Client: The target is an HTH merR-type domain-containing protein from the Parcubacteria group.

Target sequence: MGNGYVTIKSAAEILNISSETLRNWDKSGKLKARRDKKGYRIYNISELELFATKNKMRRTKSKISLIKD

Starting binder: SLMADLIDDFKDAKREFRRLARAGLRASKDDLEDLLDAVEVRIRYHKRILRELERRGRKSDRRDIRILRFMIRDFKIIRRDVKRMLREVKRANQ

The two are predicted to dock like this:
């Protein structure tokens, strides 16, 4: 079962990187974003955590609102 | 319906564009980047639907085809204007 999704801003905060980095990673394929119905980038929290672990990233845990489906 | 959803999403994009346009040089760079990327996705999606309706060639789809062409035209204008606004905001922040 998939976890909730967050905006690019929230994903950037979770990974402690810029939104610009996430946009570039989506474009290059390093970390692909999914799109909401309006075309905005959204990120699965479980996929962010897996990516951070595989890439040995220091993470910032924050209280970020989940995107409802 | 699909068309109703597409029209609602189009109206939402226009609302966000108007908000950012009103902010002028104070518009968030990230919000402009996000809108630009979203509009690019919407243009491709609306074009795909348009091409399918045009391929089918049904007279009952003529109104929907006109609406899709209108939305795509307006999205392209928004894309152009957002790109311009991004350049202005980036220059102002130097």
């Amino acid at each position: 079962m998939g976890n909730g999704y967050v905006t690019i801003k929230s994903a950037a905060e979770i990974l402690n990187i810029s939104s610009e980095t996430l946009r570039n990673w989506d474009k290059s394929g390093k970390l692909k974003a999914r799109r909401d119905k309006k075309g905005y980038r959204i990120y699965n929290i479980s996929e962010l955590e897996l990516f951070a672990t595989k890439n040995k990233m220091r993470r910032t845990k924050s209280k970020i609102s989940l995107i409802k489906d | 319906s699909l068309m109703a959803d597409l029209i609602d999403d189009f109206k939402d994009a226009k609302r966000e564009f108007r908000r950012l346009a009103r902010a002028g040089l104070r518009a968030s760079k990230d919000d402009l980047e996000d809108l630009l990327d979203a509009v690019e996705v919407r243009i491709r999606y609306h074009k795909r639907i348009l091409r399918e309706l045009e391929r089918r060639g049904r007279k009952s789809d003529r109104r929907d085809i006109r609406i899709l062409r209108f939305m795509i035209r307006d999205f392209k204008i928004i894309r152009r204007d957002v790109k311009r606004m991004l350049r202005e905001v980036k220059r102002a922040n130097q």

Consultant: All structures and binding effects here are inferred by computation, not measured.

Client: The first step mutates the binder with D12Y, E16D and D74E. What happens?

Consultant: It gives a predicted gain and becomes the template. On helix 1, Y12 still packs against target K38, though without aspartate's salt bridge. D16 hydrogen-bonds to target Y40, which the longer glutamate only grazed. Position 74, on helix 3, makes no lasting contact either way. The new hydrogen bond may help, but no mutation is isolated.

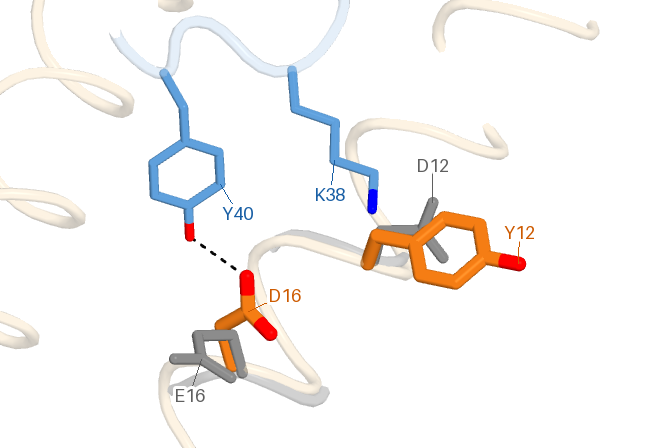
D12Y and E16D beside target K38 and Y40, with old side chains gray, new ones orange and target residues blue. Here and below, any dashes link polar atoms that lie close in one sampled model; the text follows the consensus of the predictions, so the two can differ.

Client: What about D9E, D37Y and R42E?

Consultant: That ranks far lower, with no reliable placement on the target. On helix 2, D37 had a salt bridge to target R41, which tyrosine cannot form. R42 packed against target K38 and hydrogen-bonded to the target's backbone at K37. D9 only brushed those lysines.

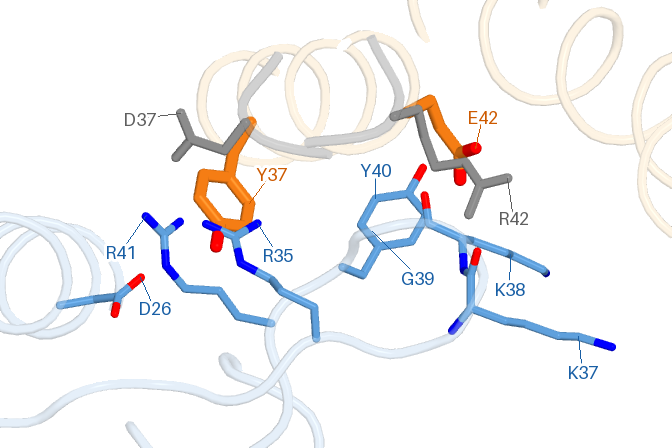
D37Y and R42E overlaid on the template's pose, near target K37, K38 and R41.

Client: And R42L alone?

Consultant: It is a poorer predicted binder, and its position is uncertain. Leucine's side chain cannot donate a hydrogen bond to the backbone of target K37, which may matter in this template.

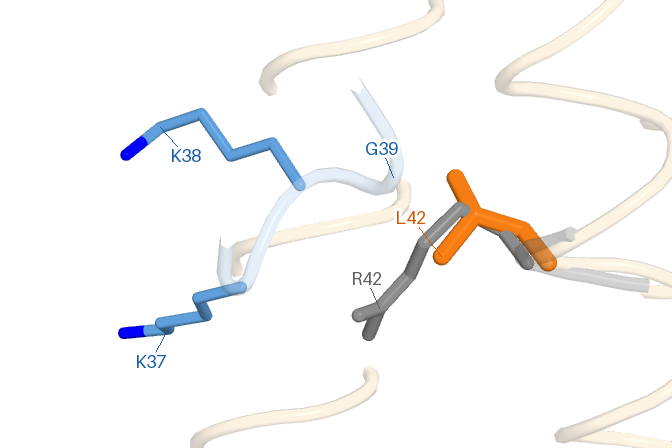
R42L beside target K37, K38 and G39.

Client: How do E33D and A38I fare?

Consultant: They bring a large predicted loss and no dependable pose. Both lie on helix 2, where E33 rested against target R23, and A38 against target G39 and Y40. Isoleucine may crowd that close fit, while the shorter aspartate may lose contact.

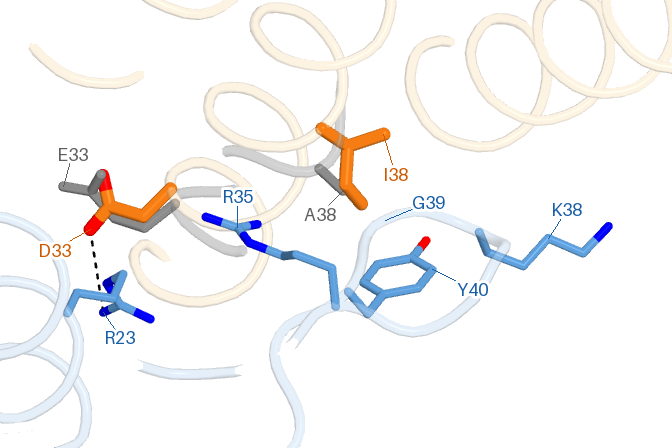
E33D and A38I near target R23, G39 and Y40.

Client: Suppose we combine K29Y and R42E?

Consultant: The pair is inferior by the score. K29, on helix 2, had a salt bridge to target E20, which tyrosine barely reaches. The binder shifts: E42 pairs with target K38 and hydrogen-bonds to target Y40, and binder V41 and Y45 gain packing. However, binder Y12, D16 and E33 lose their contacts with target K38, Y40 and R23, respectively, perhaps outweighing those additions.

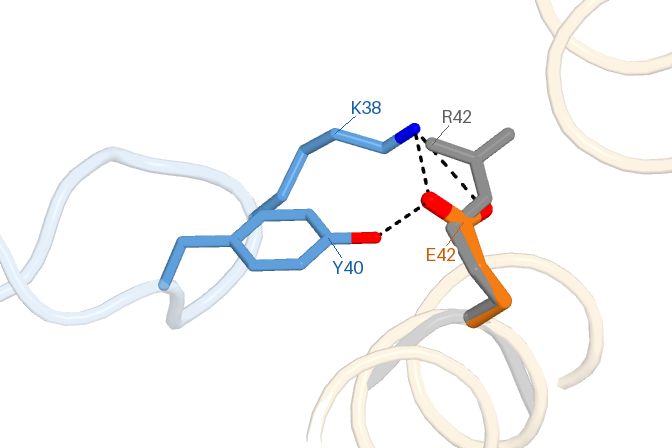
R42E near target K38 and Y40, with the old binder overlaid on the new pose.

Client: What do D37Q, V41Q and R42D do?

Consultant: This variant ranks much lower and cannot be placed with confidence. Neutral glutamine gives up D37's salt bridge to target R41, and aspartate cannot reproduce R42's backbone hydrogen bond. V41, on helix 2, only lightly touched target R35 and G39.

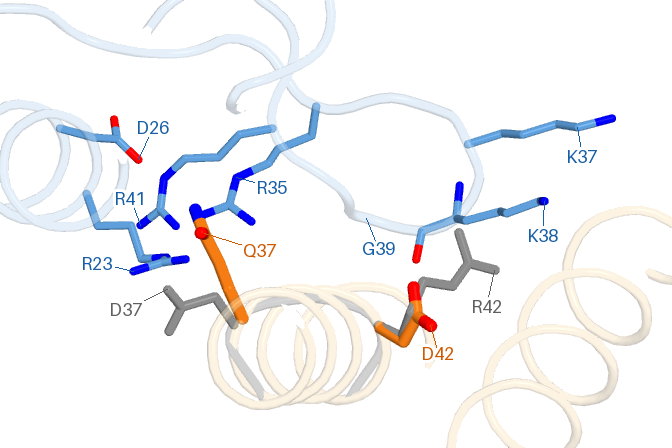
D37Q and R42D overlaid on the template's pose, near target K37, K38 and R41.

Client: And E33G with L35F?

Consultant: The result is a predicted loss, with an uncertain pose. Glycine removes the side chain that lay against target R23 and tends to destabilize helices. Phenylalanine adds bulk where neighboring binder L35 just grazed target Y40. Either could be responsible.

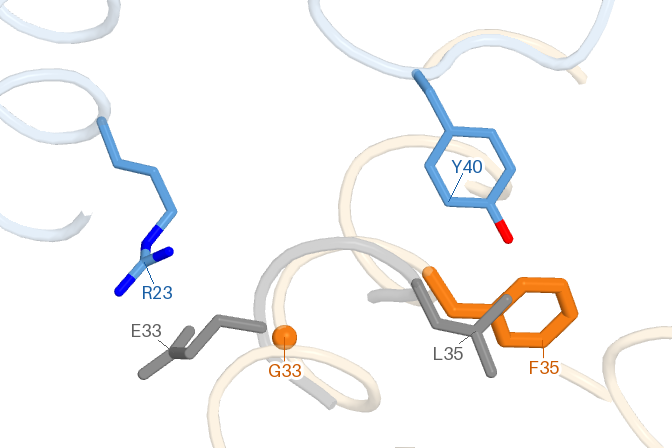
E33G and L35F near target R23 and Y40.

Client: How does R42M compare?

Consultant: It is far inferior by the score, with no convincing pose. Methionine is long and flexible but, like leucine, cannot replace arginine's hydrogen bond to the backbone of target K37. The contacts don't explain why it fares worse than leucine.

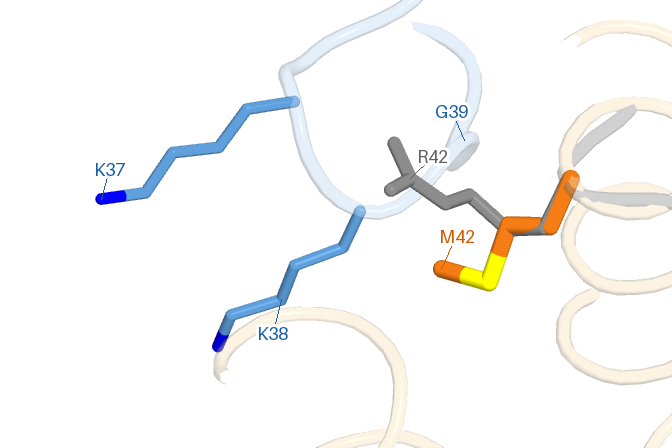
R42M overlaid on the template's pose, near target K37, K38 and G39.

Client: What about D9A?

Consultant: That is a large predicted gain, and it becomes the template. Alanine on helix 1 brushes target K37 and K38, much as aspartate did. Elsewhere, binder D37 gains a salt bridge to target K27. Alanine favors helices and might help the binder settle, though the local contacts don't explain the gain.

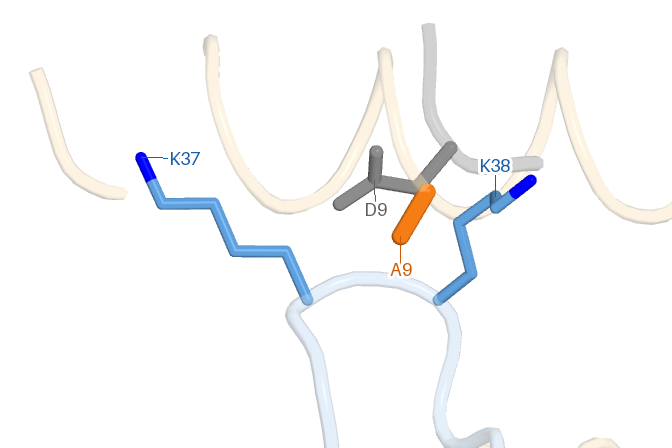
D9A beside target K37 and K38.

Client: On that template, what do D31F and R42L give?

Consultant: They give a much poorer predicted binder that lacks a reliable pose. D31, on helix 2, had a salt bridge to target K9, which phenylalanine cannot make. Leucine also forgoes the hydrogen bond to target K37.

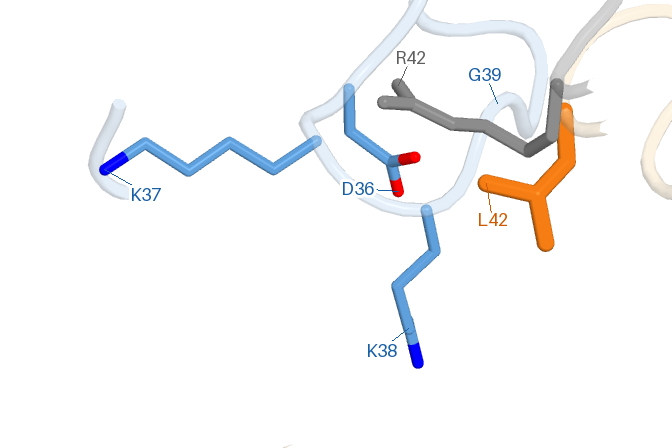
R42L overlaid on the template's pose, near target K37, K38 and G39.

Client: How about D34E and D37E?

Consultant: The design ranks far lower. Like the aspartate before it, E34 on helix 2 pairs with target R23 and packs against target Y40, and it adds contacts with target I8 and R41. E37 keeps the salt bridges to target K27 and R41 but loses packing against the latter. The contacts hardly explain so large a drop; perhaps the longer acids fit less comfortably.

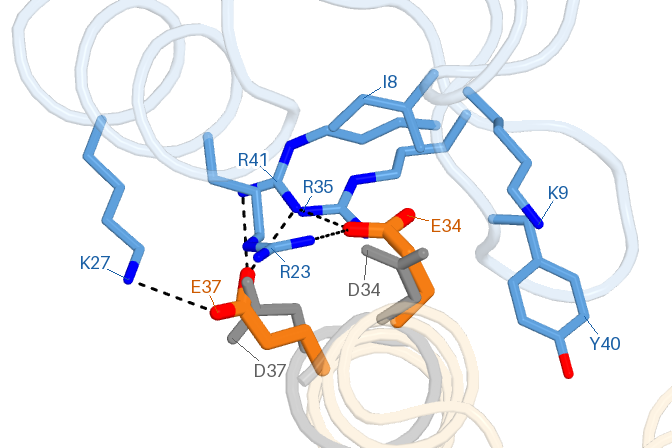
D34E and D37E among target I8, R23, K27, Y40 and R41.

Client: What happens with D5E, D31R and D34F?

Consultant: The predicted loss is large, and placement is uncertain. Arginine puts a positive charge where D31 paired with target K9, and phenylalanine cannot keep D34's salt bridge to target R23. D5, on helix 1, had no lasting contact to lose.

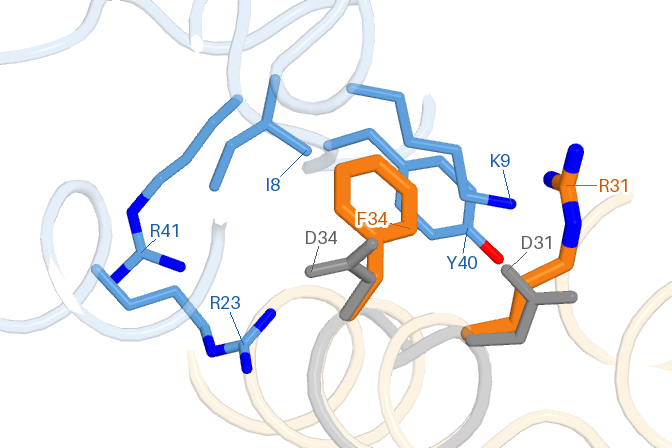
D31R and D34F overlaid on the template's pose, near target K9, R23 and Y40.

Client: And R42L with L53A?

Consultant: This is superior by the score and becomes the template. L42 loses the backbone hydrogen bond but packs against target K38 and G39. Binder D5 gains packing and a salt bridge with target K37, and binder Y12 now also lies against target Y40. Position 53, on helix 2, has no steady contact before or after. Since R42L fared poorly earlier, its effect seems to depend on the surrounding sequence, possibly A9, A53 or both.

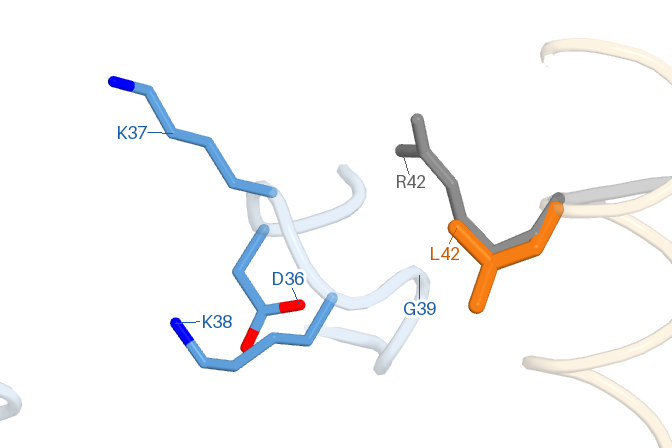
R42L beside target K37, K38 and G39.

Client: What does V41P do?

Consultant: It makes a far poorer predicted binder. Valine packed against target R35, whereas proline only skims target R35 and G39. Binder D37 gains a backbone hydrogen bond to that arginine, but binder D5 and L42 lose packing against target K37 and G39. Proline probably distorts helix 2.

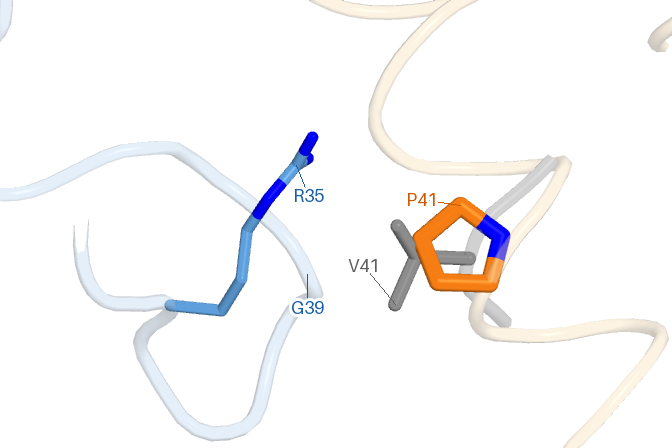
V41P beside target R35 and G39.

Client: How do D5E and D37Y fare?

Consultant: They rank much lower, with no trustworthy pose. Tyrosine cannot keep D37's salt bridges to target K27 and R41, a likely cost. Glutamate retains D5's charge but might fit differently against target K37.

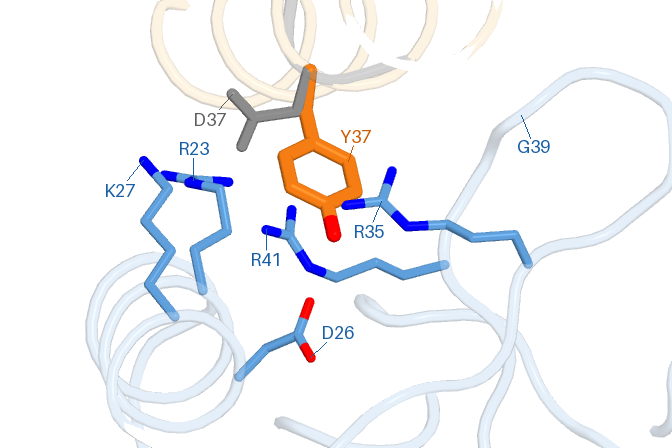
D37Y overlaid on the template's pose, near target K27, R35 and R41.

Client: What about Y12D, D34M and L42D?

Consultant: That is far inferior by the score, and the pose is unresolved. Small acids replace the ring and the leucine that packed around target K38, G39 and Y40. Methionine removes the charge that paired with target R23. Their separate costs are unknown.

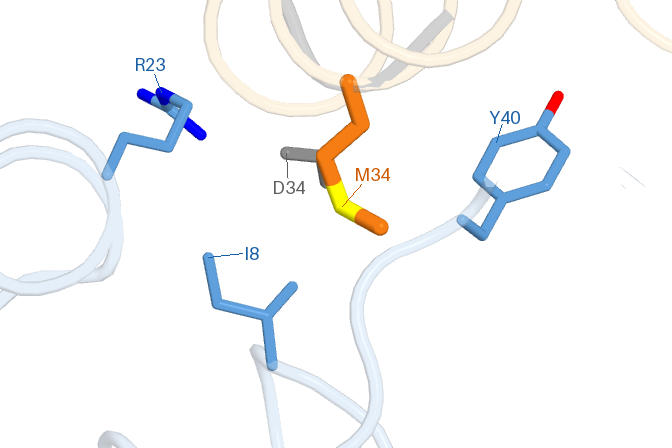
D34M overlaid on the template's pose, near target I8, R23 and Y40.

Client: And D31N with E33R?

Consultant: Together they bring a large predicted loss. Neutral N31 loses the salt bridge to target K9. R33 still packs against target R23 but brings positive charge near target K27, and binder D37's bridge to that lysine disappears. Binder D30 gains a backbone hydrogen bond to target R23, apparently too little to compensate.

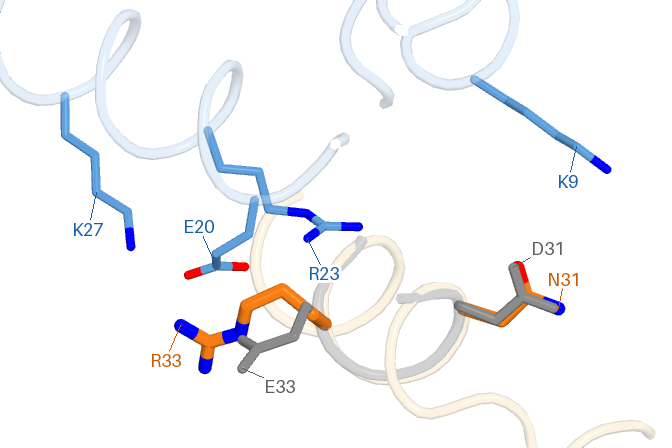
D31N and E33R near target K9, R23 and K27.

Client: What do D31Q, D37Q and A38E give?

Consultant: The variant ranks far lower and adopts a different pose. Q31 loses contact with target K9. Q37 trades two salt bridges for packing against target T7 and Y40 and a hydrogen bond to target R41's backbone. E38 leaves target G39 and Y40, instead hydrogen-bonding to target T7 and S10 and touching target K9. Lost charges and added bulk may both contribute.

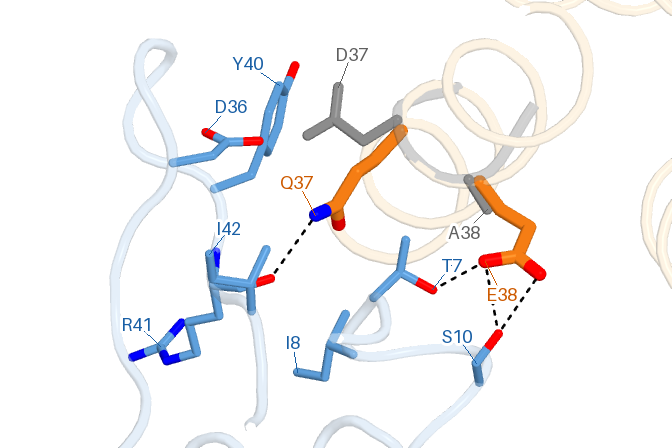
D37Q and A38E near target T7, S10, Y40 and R41, with the old binder overlaid on the new pose.

Client: Which design is best overall?

Consultant: The template carrying D9A, D12Y, E16D, R42L, L53A and D74E. It ranks far higher than the start, and its predicted interface is confident.

Final sequence: SLMADLIDAFKYAKRDFRRLARAGLRASKDDLEDLLDAVEVLIRYHKRILREAERRGRKSDRRDIRILRFMIREFKIIRRDVKRMLREVKRANQ

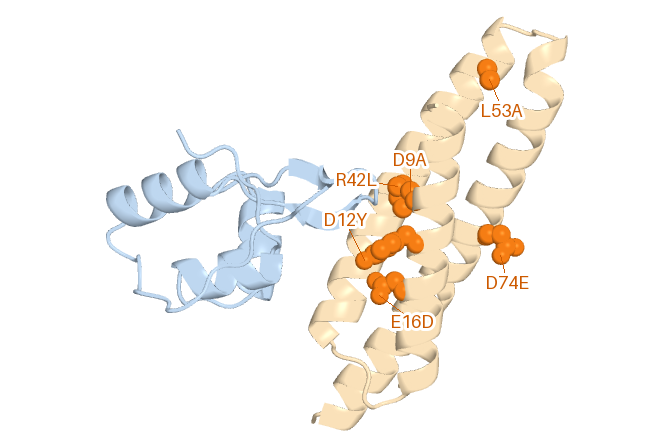
The final complex, with the target pale blue, the binder pale orange and side chains that differ from the start as orange spheres.

Client: So what does this target want from a binder?

Consultant: The predictions favor acids along helix 2 facing the target's basic residues: binder D30 and D34 at R23, D31 at K9, and D37 at K27 and R41. Binder E33 also packs against target R23, and binder K29 pairs with target E20.

Around target R35 to Y40, they favor close packing from a small A38, V41 and, in the final context, L42. Helix 1 adds D5 at target K37, an uncharged A9 at target K38, an aromatic Y12 against target K38 and Y40, and D16 hydrogen-bonding to that tyrosine.

They disfavor proline at binder position 41, and combinations that remove the acids at 31, 34 or 37, lengthen those at 34 and 37, enlarge A38, or put positive charge at 33. Most of those mutations come in groups, so individual blame remains uncertain.